Side-chain preferences of a minibinder against a Roadblock/LAMTOR2 domain protein

The binder covered a mostly helical surface of a Roadblock/LAMTOR2 domain-containing protein from Enterobacterales, along with a short neighboring strand and a stretch near the N terminus. That surface mixed small and hydrophobic side chains with several acidic ones, and the 89-residue binder lay across it with two helices. All structures and binding outcomes described here were predicted by computation, and none was measured.

Target sequence: MTSILPFAIEDAGTLSTELSQQIQQLLLEFARNHPVMGELLVATADGYEVAAVLKEEDPGRLHKIAAMTSSLLGVGAAMLNEIDAGGQKAITVEGERDNILLWQVATQRFPLCLTVVASAQEPLGQLFWLLRQLAAAIAEICHAQPDLPPSQEYYYE

Starting binder: HPNYTPGEERELRRALIEKLRLRIAAFKSVIEMDGEAYDAIAAQRIDPGDYGAVDAQRKLLAIVAAHRAKVKGRLRDNQRALARNERLL

A model of the two together, with the target as the first chain:
């Protein structure tokens, strides 16, 4: 199933509708098969939302998480660079009720981040294992789309 | 374009406008959060003779400030996109 926005209305600064829809379907299937994952979000490195599976419909929360995860990853990368610790892989934020796990998805075309919000009662090792699997699947989808035109040039005056 | 009627195009534009408004609100919240983080870091008490700690604080403040400026740029881009789409509605 594919949904395409009209050429003149496409949201600049994020992925194409087709790619976003494929990632959305992957997230839905992954969440169905692994309920331990909680809430899932994929966003660009600049904080633009791509796809999400949330427990409650709340569009404001979706965009807020997308923007905040980009911020954390940006600061984390800068801190690692300061101590010459190499490239960033992940950030974990442990809360009293929930943990937030941020994972960089290595793609050649679209720097993406994968966020999981899961109960603090879930073991982090299990979540990291599942995150690695999901990140690899997202990267595979992105590599299967080799000739997408840059959407950004069409939607800025 | 033959894929959408004018009525369908208006509905898609309204959806984009609403998404842009939500995204703008989110970026404003991050800018405020970065400002609060900056102030919290700046308020840390550090022995001025501990040059390593002073340097680390200064670098972290610069990192947070640089990120805040980057988010302000994204906010401006989305505000421009919102204004354009509101004119076209």
């Amino acid at each position: 199933m594919t949904s395409i926005l009209p050429f003149a209305i496409e949201d600049a600064g994020t992925l194409s509708t087709e790619l976003s829809q494929q990632i959305q379907q992957l997230l839905l299937e992954f969440a169905r098969n692994h309920p331990v994952m909680g809430e899932l979000l994929v966003a660009t490195a600049d904080g633009y939302e791509v796809a999400a599976v949330l427990k409650e419909e709340d569009p404001g929360r979706l965009h807020k998480i997308a923007a905040m995860t980009s911020s954390l990853l940006g600061v984390g990368a800068a801190m690692l660079n300061e101590i010459d610790a190499g490239g960033q892989k992940a950030i974990t934020v442990e809360g009293e009720r929930d943990n937030i796990l941020l994972w960089q998805v290595a793609t050649q075309r679209f720097p993406l981040c994968l966020t999981v919000v899961a109960s603090a009662q879930e073991p982090l090792g299990q979540l990291f294992w599942l995150l690695r699997q999901l990140a690899a699947a997202i990267a595979e989808i992105c590599h299967a789309q080799p000739d997408l035109p840059p959407s950004q040039e069409y939607y800025y005056e | 374009h033959p894929n959408y009627t004018p009525g369908e195009e208006r509905e898609l534009r309204r959806a984009l406008i609403e998404k842009l408004r939500l995204r703008i609100a989110a970026f404003k919240s991050v800018i405020e959060m970065d400002g609060e983080a900056y102030d919290a870091i700046a308020a840390q008490r550090i022995d001025p003779g501990d040059y390593g700690a002073v340097d680390a604080q200064r670098k972290l403040l610069a990192i947070v400030a640089a990120h805040r400026a980057k988010v302000k740029g994204r906010l401006r881009d989305n505000q421009r996109a919102l204004a354009r789409n509101e004119r076209l509605l």

Each mutant was compared with the reference, meaning the best design up to that point, which at first was the starting binder. All mutations were in the binder.

A26Q enlarged an alanine in the first helix that rested against target His63. The mutant came out behind in the prediction and was dropped. It could not be placed reliably on the target, so crowding by the longer glutamine is only an inference.

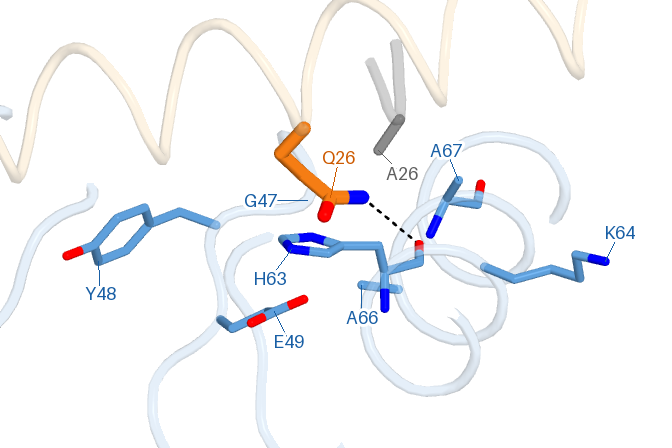
A26Q near target Tyr48, His63 and Ala67, with the old side chain in gray, the new one in orange and target residues in blue. These views use one predicted model apiece and draw its polar contacts as dashes; only those that persist from model to model count as bonds in the text.

D34L replaced a first-helix aspartate that had no consistent partner on the target. It was predicted to be advantageous and became the reference. Leu34 only grazed target Ser71, while binder His67 gained contact with target Val75 and binder Glu9 lost target Ile9. Leucine favors helices more than aspartate does, and removing a charge beside a fairly nonpolar surface may also have helped.

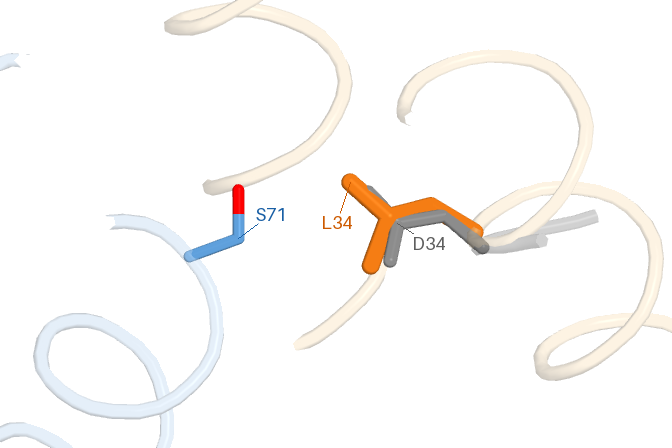
D34L beside target Ser71.

N78Q lengthened a second-helix asparagine that hydrogen-bonded to target Tyr48. The prediction hardly moved, so Asn78 stayed. Glutamine kept the bond and also leaned on the tyrosine, suggesting that either amide could serve here.

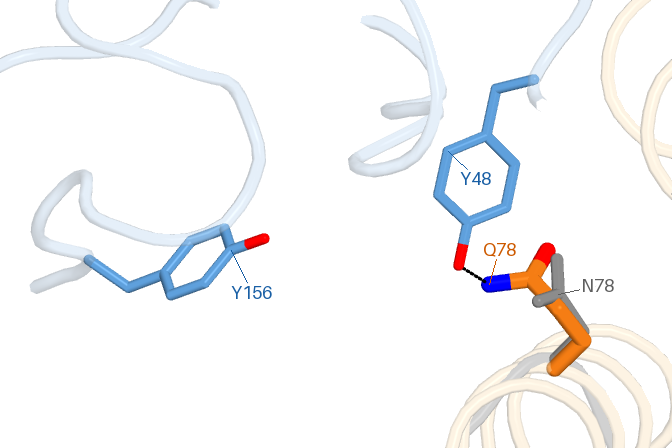
N78Q with target Tyr48 and Tyr156.

M33I put a branched side chain in place of a first-helix methionine lying against target Met68. The change was predicted to be tolerated, but was not carried forward. Ile33 only brushed Met68, and binder Ala26 picked up target Lys64. The close contact between the methionines apparently contributed little.

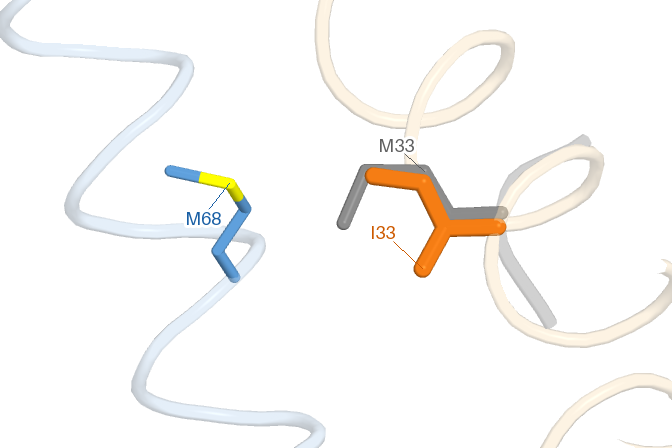
M33I next to target Met68.

M33V shortened the same methionine, still in contact with target Met68 in the reference. This mutant also came out about level, and Met33 remained. Valine made no lasting target contact, although binder Glu9 regained target Ile9. Both results suggested that position 33 was peripheral.

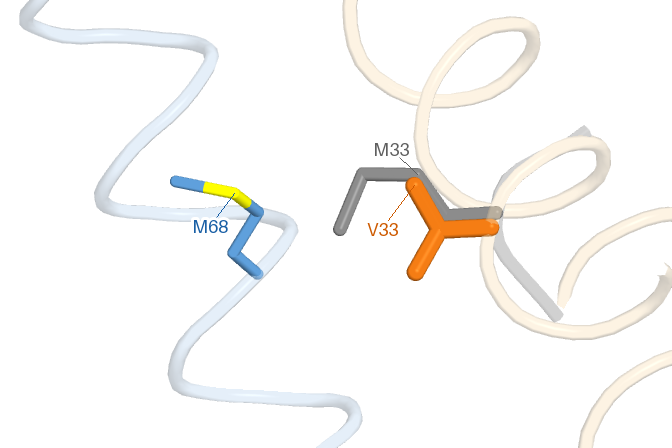
M33V next to target Met68.

R84K altered an arginine late in the second helix that skimmed target Tyr155 and Glu157. Affinity was expected to stay much the same, and the reference stood. Lysine had no regular partner, so those glancing contacts with the target's tail were probably dispensable.

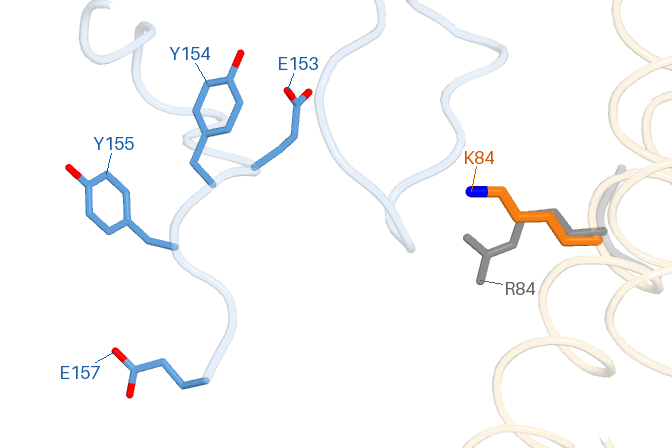
R84K near target Glu153, Tyr154, Tyr155 and Glu157.

R23K exchanged a first-helix arginine that formed salt bridges with target Asp11 and Glu49 and lay against target Tyr48. It was predicted to be severely damaging and was discarded. No dependable bound arrangement emerged. Since lysine kept the charge, the likelier loss was arginine's flat end group, which can lie against an aromatic ring while donating hydrogen bonds.

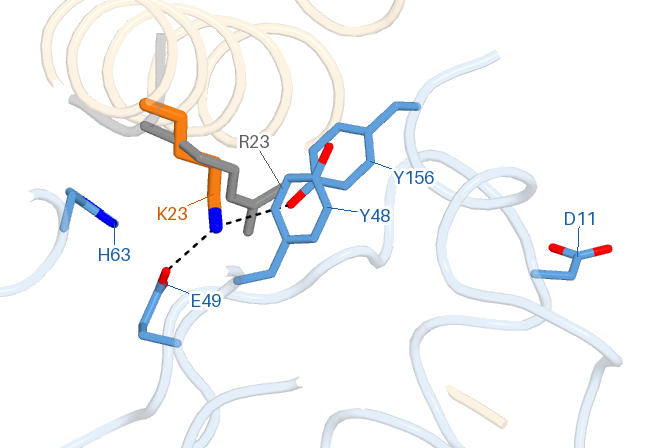
R23K among target Asp11, Tyr48, Glu49 and His63.

T5I changed a threonine in the binder's N-terminal loop that made no persistent target contact. It was predicted to be harmless, with no gain to keep. Isoleucine did not engage the target either, which probably explains the result, though binder Glu9 again met target Ile9.

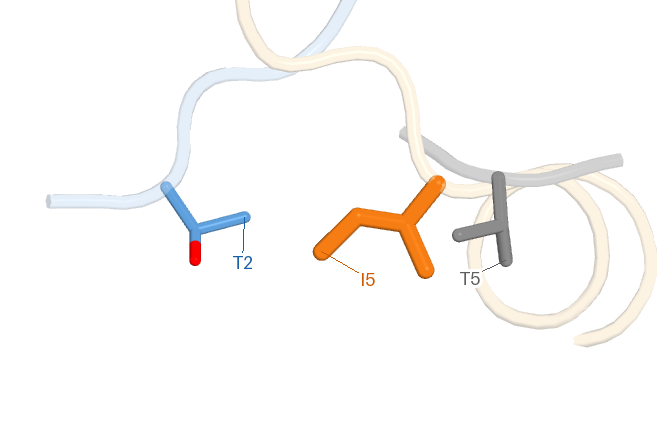
T5I with target Thr2.

A81S added a hydroxyl to a second-helix alanine without a regular target partner. The mutant roughly tied with the reference in the prediction and was set aside. Ser81 found no partner either. Elsewhere, binder Glu9 gained target Ile9, while binder Arg13 traded that residue for a hydrogen bond to the backbone of target Ala8, apparently to little net effect.

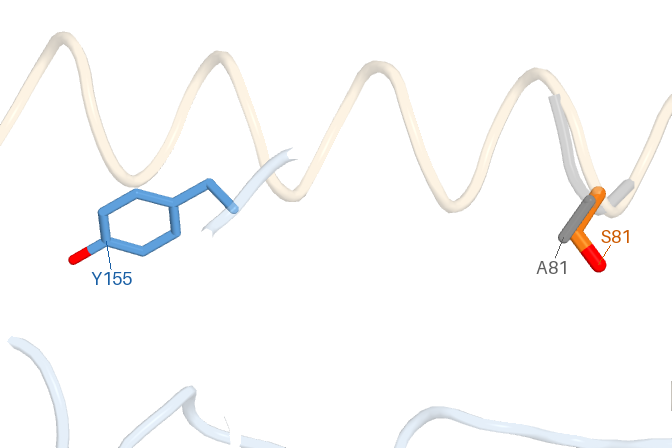
A81S with target Tyr155.

A26Q was tried again, now alongside Leu34, with the alanine still sitting against target His63. It was expected to reduce affinity sharply, and Ala26 was retained. Once more the mutant had no trustworthy placement. Setbacks in both backgrounds suggested too little room for glutamine.

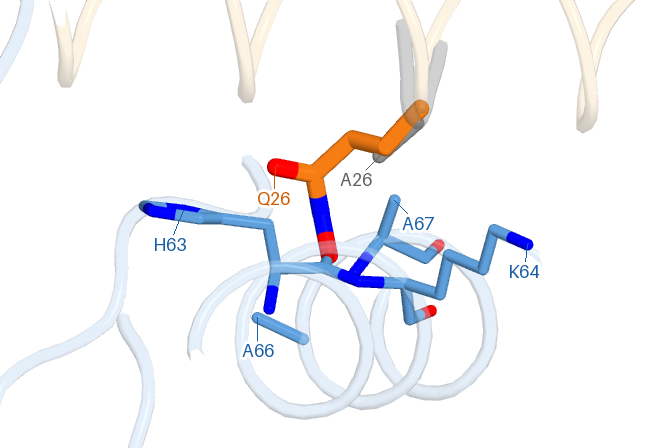
A26Q near target His63, Lys64, Ala66 and Ala67.

R84L removed the charge from the arginine that lightly touched target Tyr155 and Glu157. The mutation was predicted to be neutral and was not adopted. Leucine held no stable contact with the target, further evidence that the interface did not depend on this position.

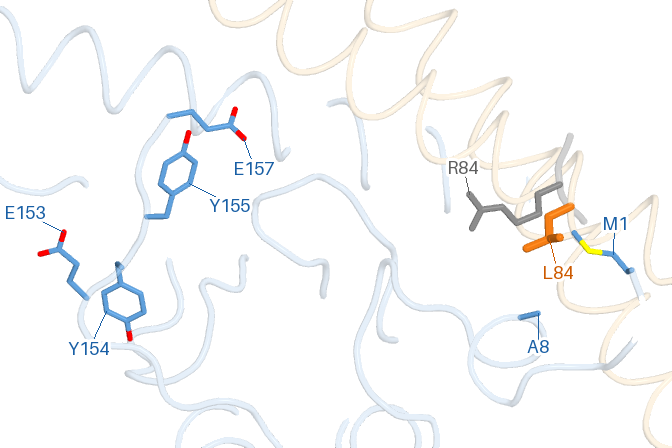
R84L with target residues including Tyr155 and Glu157.

H1N replaced the binder's first residue, a loop histidine with no settled target contact. Predicted binding was essentially unchanged, as was the reference. Asparagine likewise stayed unengaged, as might be expected at a chain end.

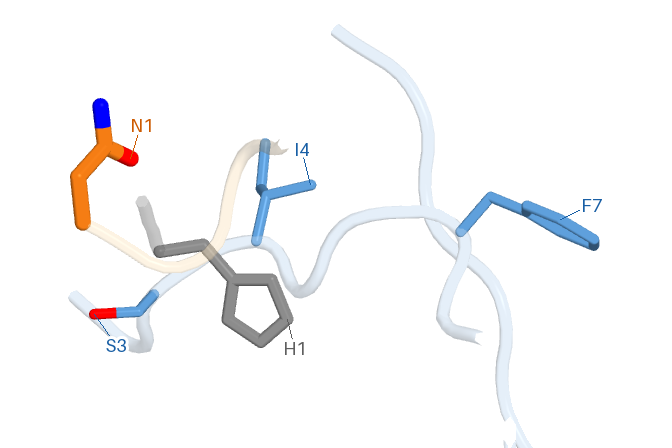
H1N with target Ser3, Ile4 and Phe7.

L88M swapped a leucine at the end of the second helix that had no sustained contact with the target. It came out neither ahead nor behind in the prediction, so Leu88 stayed. Methionine gained no partner. Far away, binder Tyr4 settled against target Ile4 and Leu5 without evident benefit.

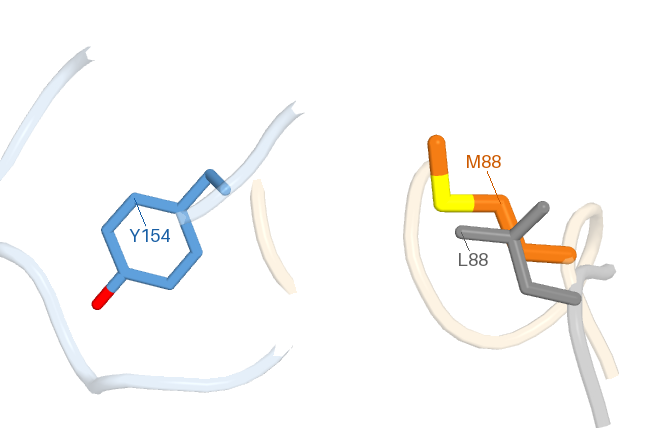
L88M with target Tyr154.

R23H returned to the arginine that bridged target Asp11 and Glu49 and touched target Tyr48. Histidine was predicted to be tolerated, though it did not displace the reference. His23 lay against target Tyr48 and His63 and hydrogen-bonded to target Glu49 and His63. Binder Leu12 gained target Phe7, and binder Lys19 stopped resting on target Glu49. Set beside the lysine result, this suggested that a flat, hydrogen-bonding group mattered more than positive charge.

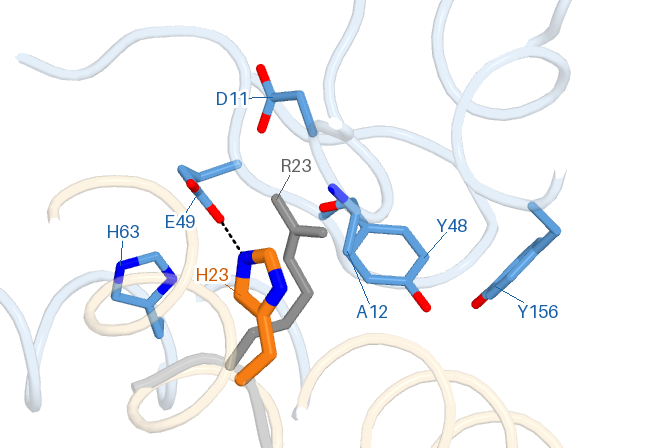
R23H among target Asp11, Tyr48, Glu49 and His63.

L22F introduced an aromatic ring where a first-helix leucine met target Pro59 and His63. It was expected to enhance affinity and joined Leu34 in the reference. Phe22 kept both partners and reached target Gly60, the binder shifted on the target, and binder Tyr4 gained target Phe7. Glycine leaves open space on a helix surface, which the broader ring plausibly covered better.

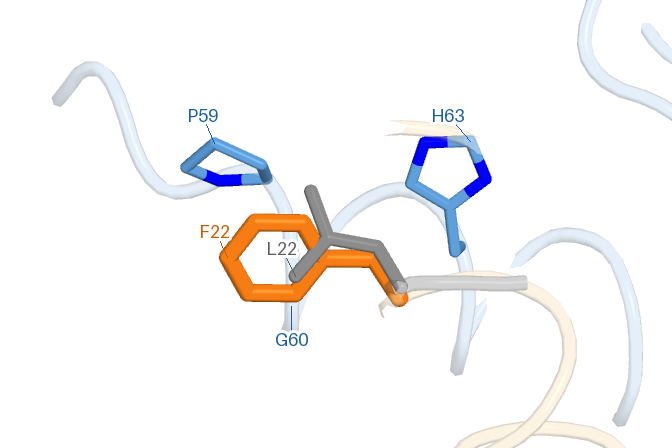
L22F with target Pro59, Gly60 and His63.

K59Y replaced a second-helix lysine that lay along target Glu82 and formed a salt bridge with it. The mutation was predicted to be harmful, and Lys59 was kept. Tyrosine still touched Glu82 and hydrogen-bonded both to it and to the backbone of target Ala78, while binder Tyr4 lost target Phe7. The new bonds apparently did not make up for the lost charge pair.

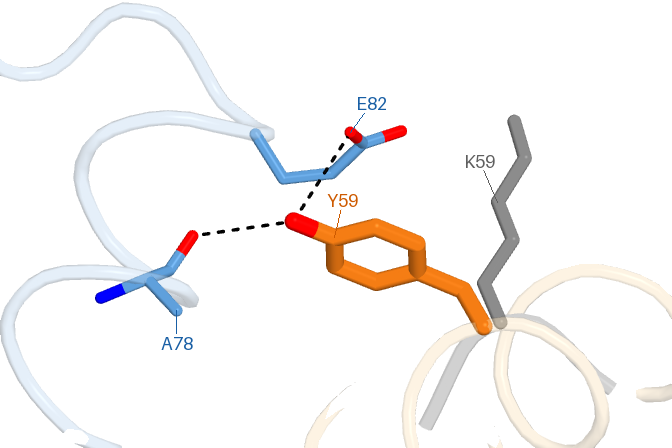
K59Y with target Ala78 and Glu82.

H67E placed an acid in the second helix, where histidine hydrogen-bonded to target Ser71 and touched both it and target Val75. This mutant came out far ahead in the prediction and became the reference. Glu67 made the same set of contacts. Binder Ile63 gained target Met79, while binder Tyr4 lost target Phe7 and binder Arg74 lost its bond to the backbone of target Asp46. These changes do not readily explain so large a gain, although a carboxylate may accept a better hydrogen bond from serine.

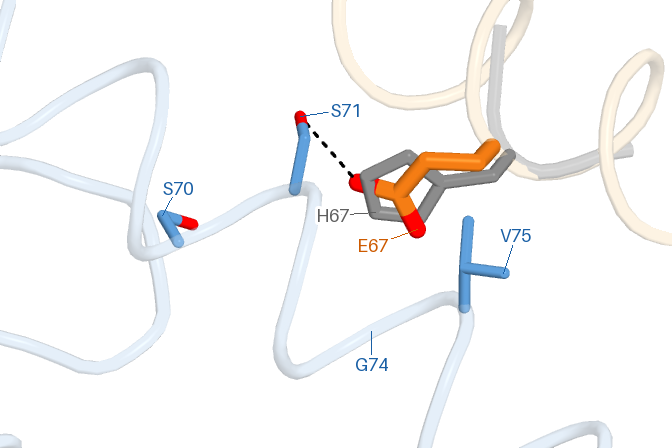
H67E with target Ser70, Ser71, Gly74 and Val75.

S29E put an acid in place of a first-helix serine that just reached target Lys64. It was predicted to make little difference and was left out. Glu29 formed a salt bridge with Lys64, and binder Arg13 gained target Ala8. A charge pair at the rim may barely repay the cost of displacing water and ordering two flexible side chains.

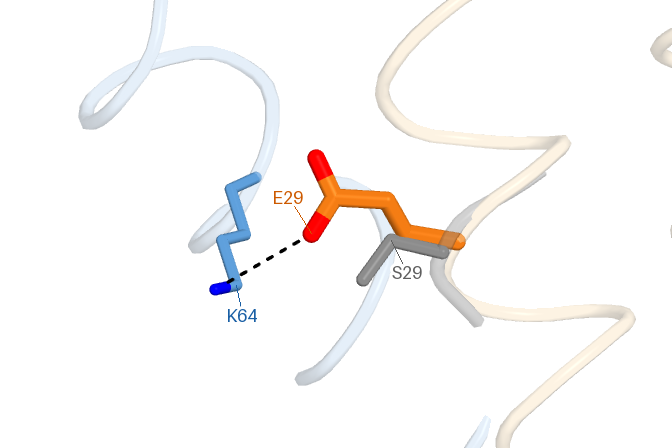
S29E beside target Lys64.

The best design overall carried L22F, D34L and H67E. It came out far ahead of the starting binder in the prediction, with a confidently modelled interface.

Final binder: HPNYTPGEERELRRALIEKLRFRIAAFKSVIEMLGEAYDAIAAQRIDPGDYGAVDAQRKLLAIVAAERAKVKGRLRDNQRALARNERLL

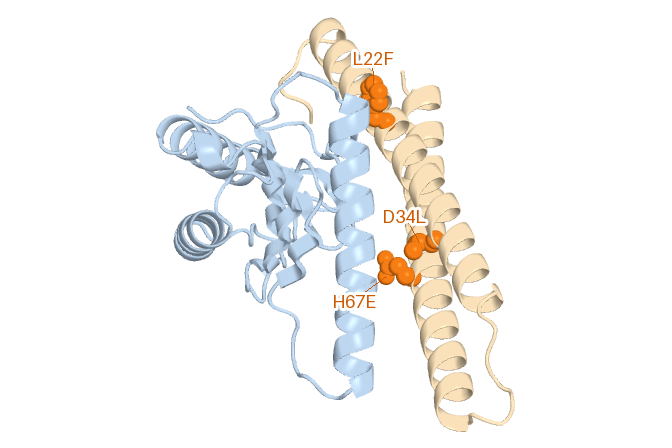
The final complex, with the target in pale blue, the binder in pale orange and the side chains changed by L22F, D34L and H67E as orange spheres.

On the binder's first helix, the predictions favored an aromatic ring at 22 over target Pro59, Gly60 and His63, a small alanine at 26, and leucine over aspartate at 34. Position 23 suited a flat hydrogen-bonding side chain, arginine or histidine, beside target Tyr48 and Glu49. On the second helix, they favored lysine at 59 opposite target Glu82, glutamate at 67 against target Ser71 and Val75, and either amide at 78 for target Tyr48.

Other parts of the modelled interface were never varied, so their importance rests on contacts alone. Binder Leu12 and Leu16 covered target Ile9, binder Phe27, Val30 and Ile63 lined the nonpolar helical surface, and binder Lys19 and Arg74 paired with target acids. The mutations tried at binder positions 1, 5, 29, 33, 81, 84 and 88 offered little. The choices to avoid, according to the predictions, were lysine at 23, glutamine at 26 and tyrosine at 59.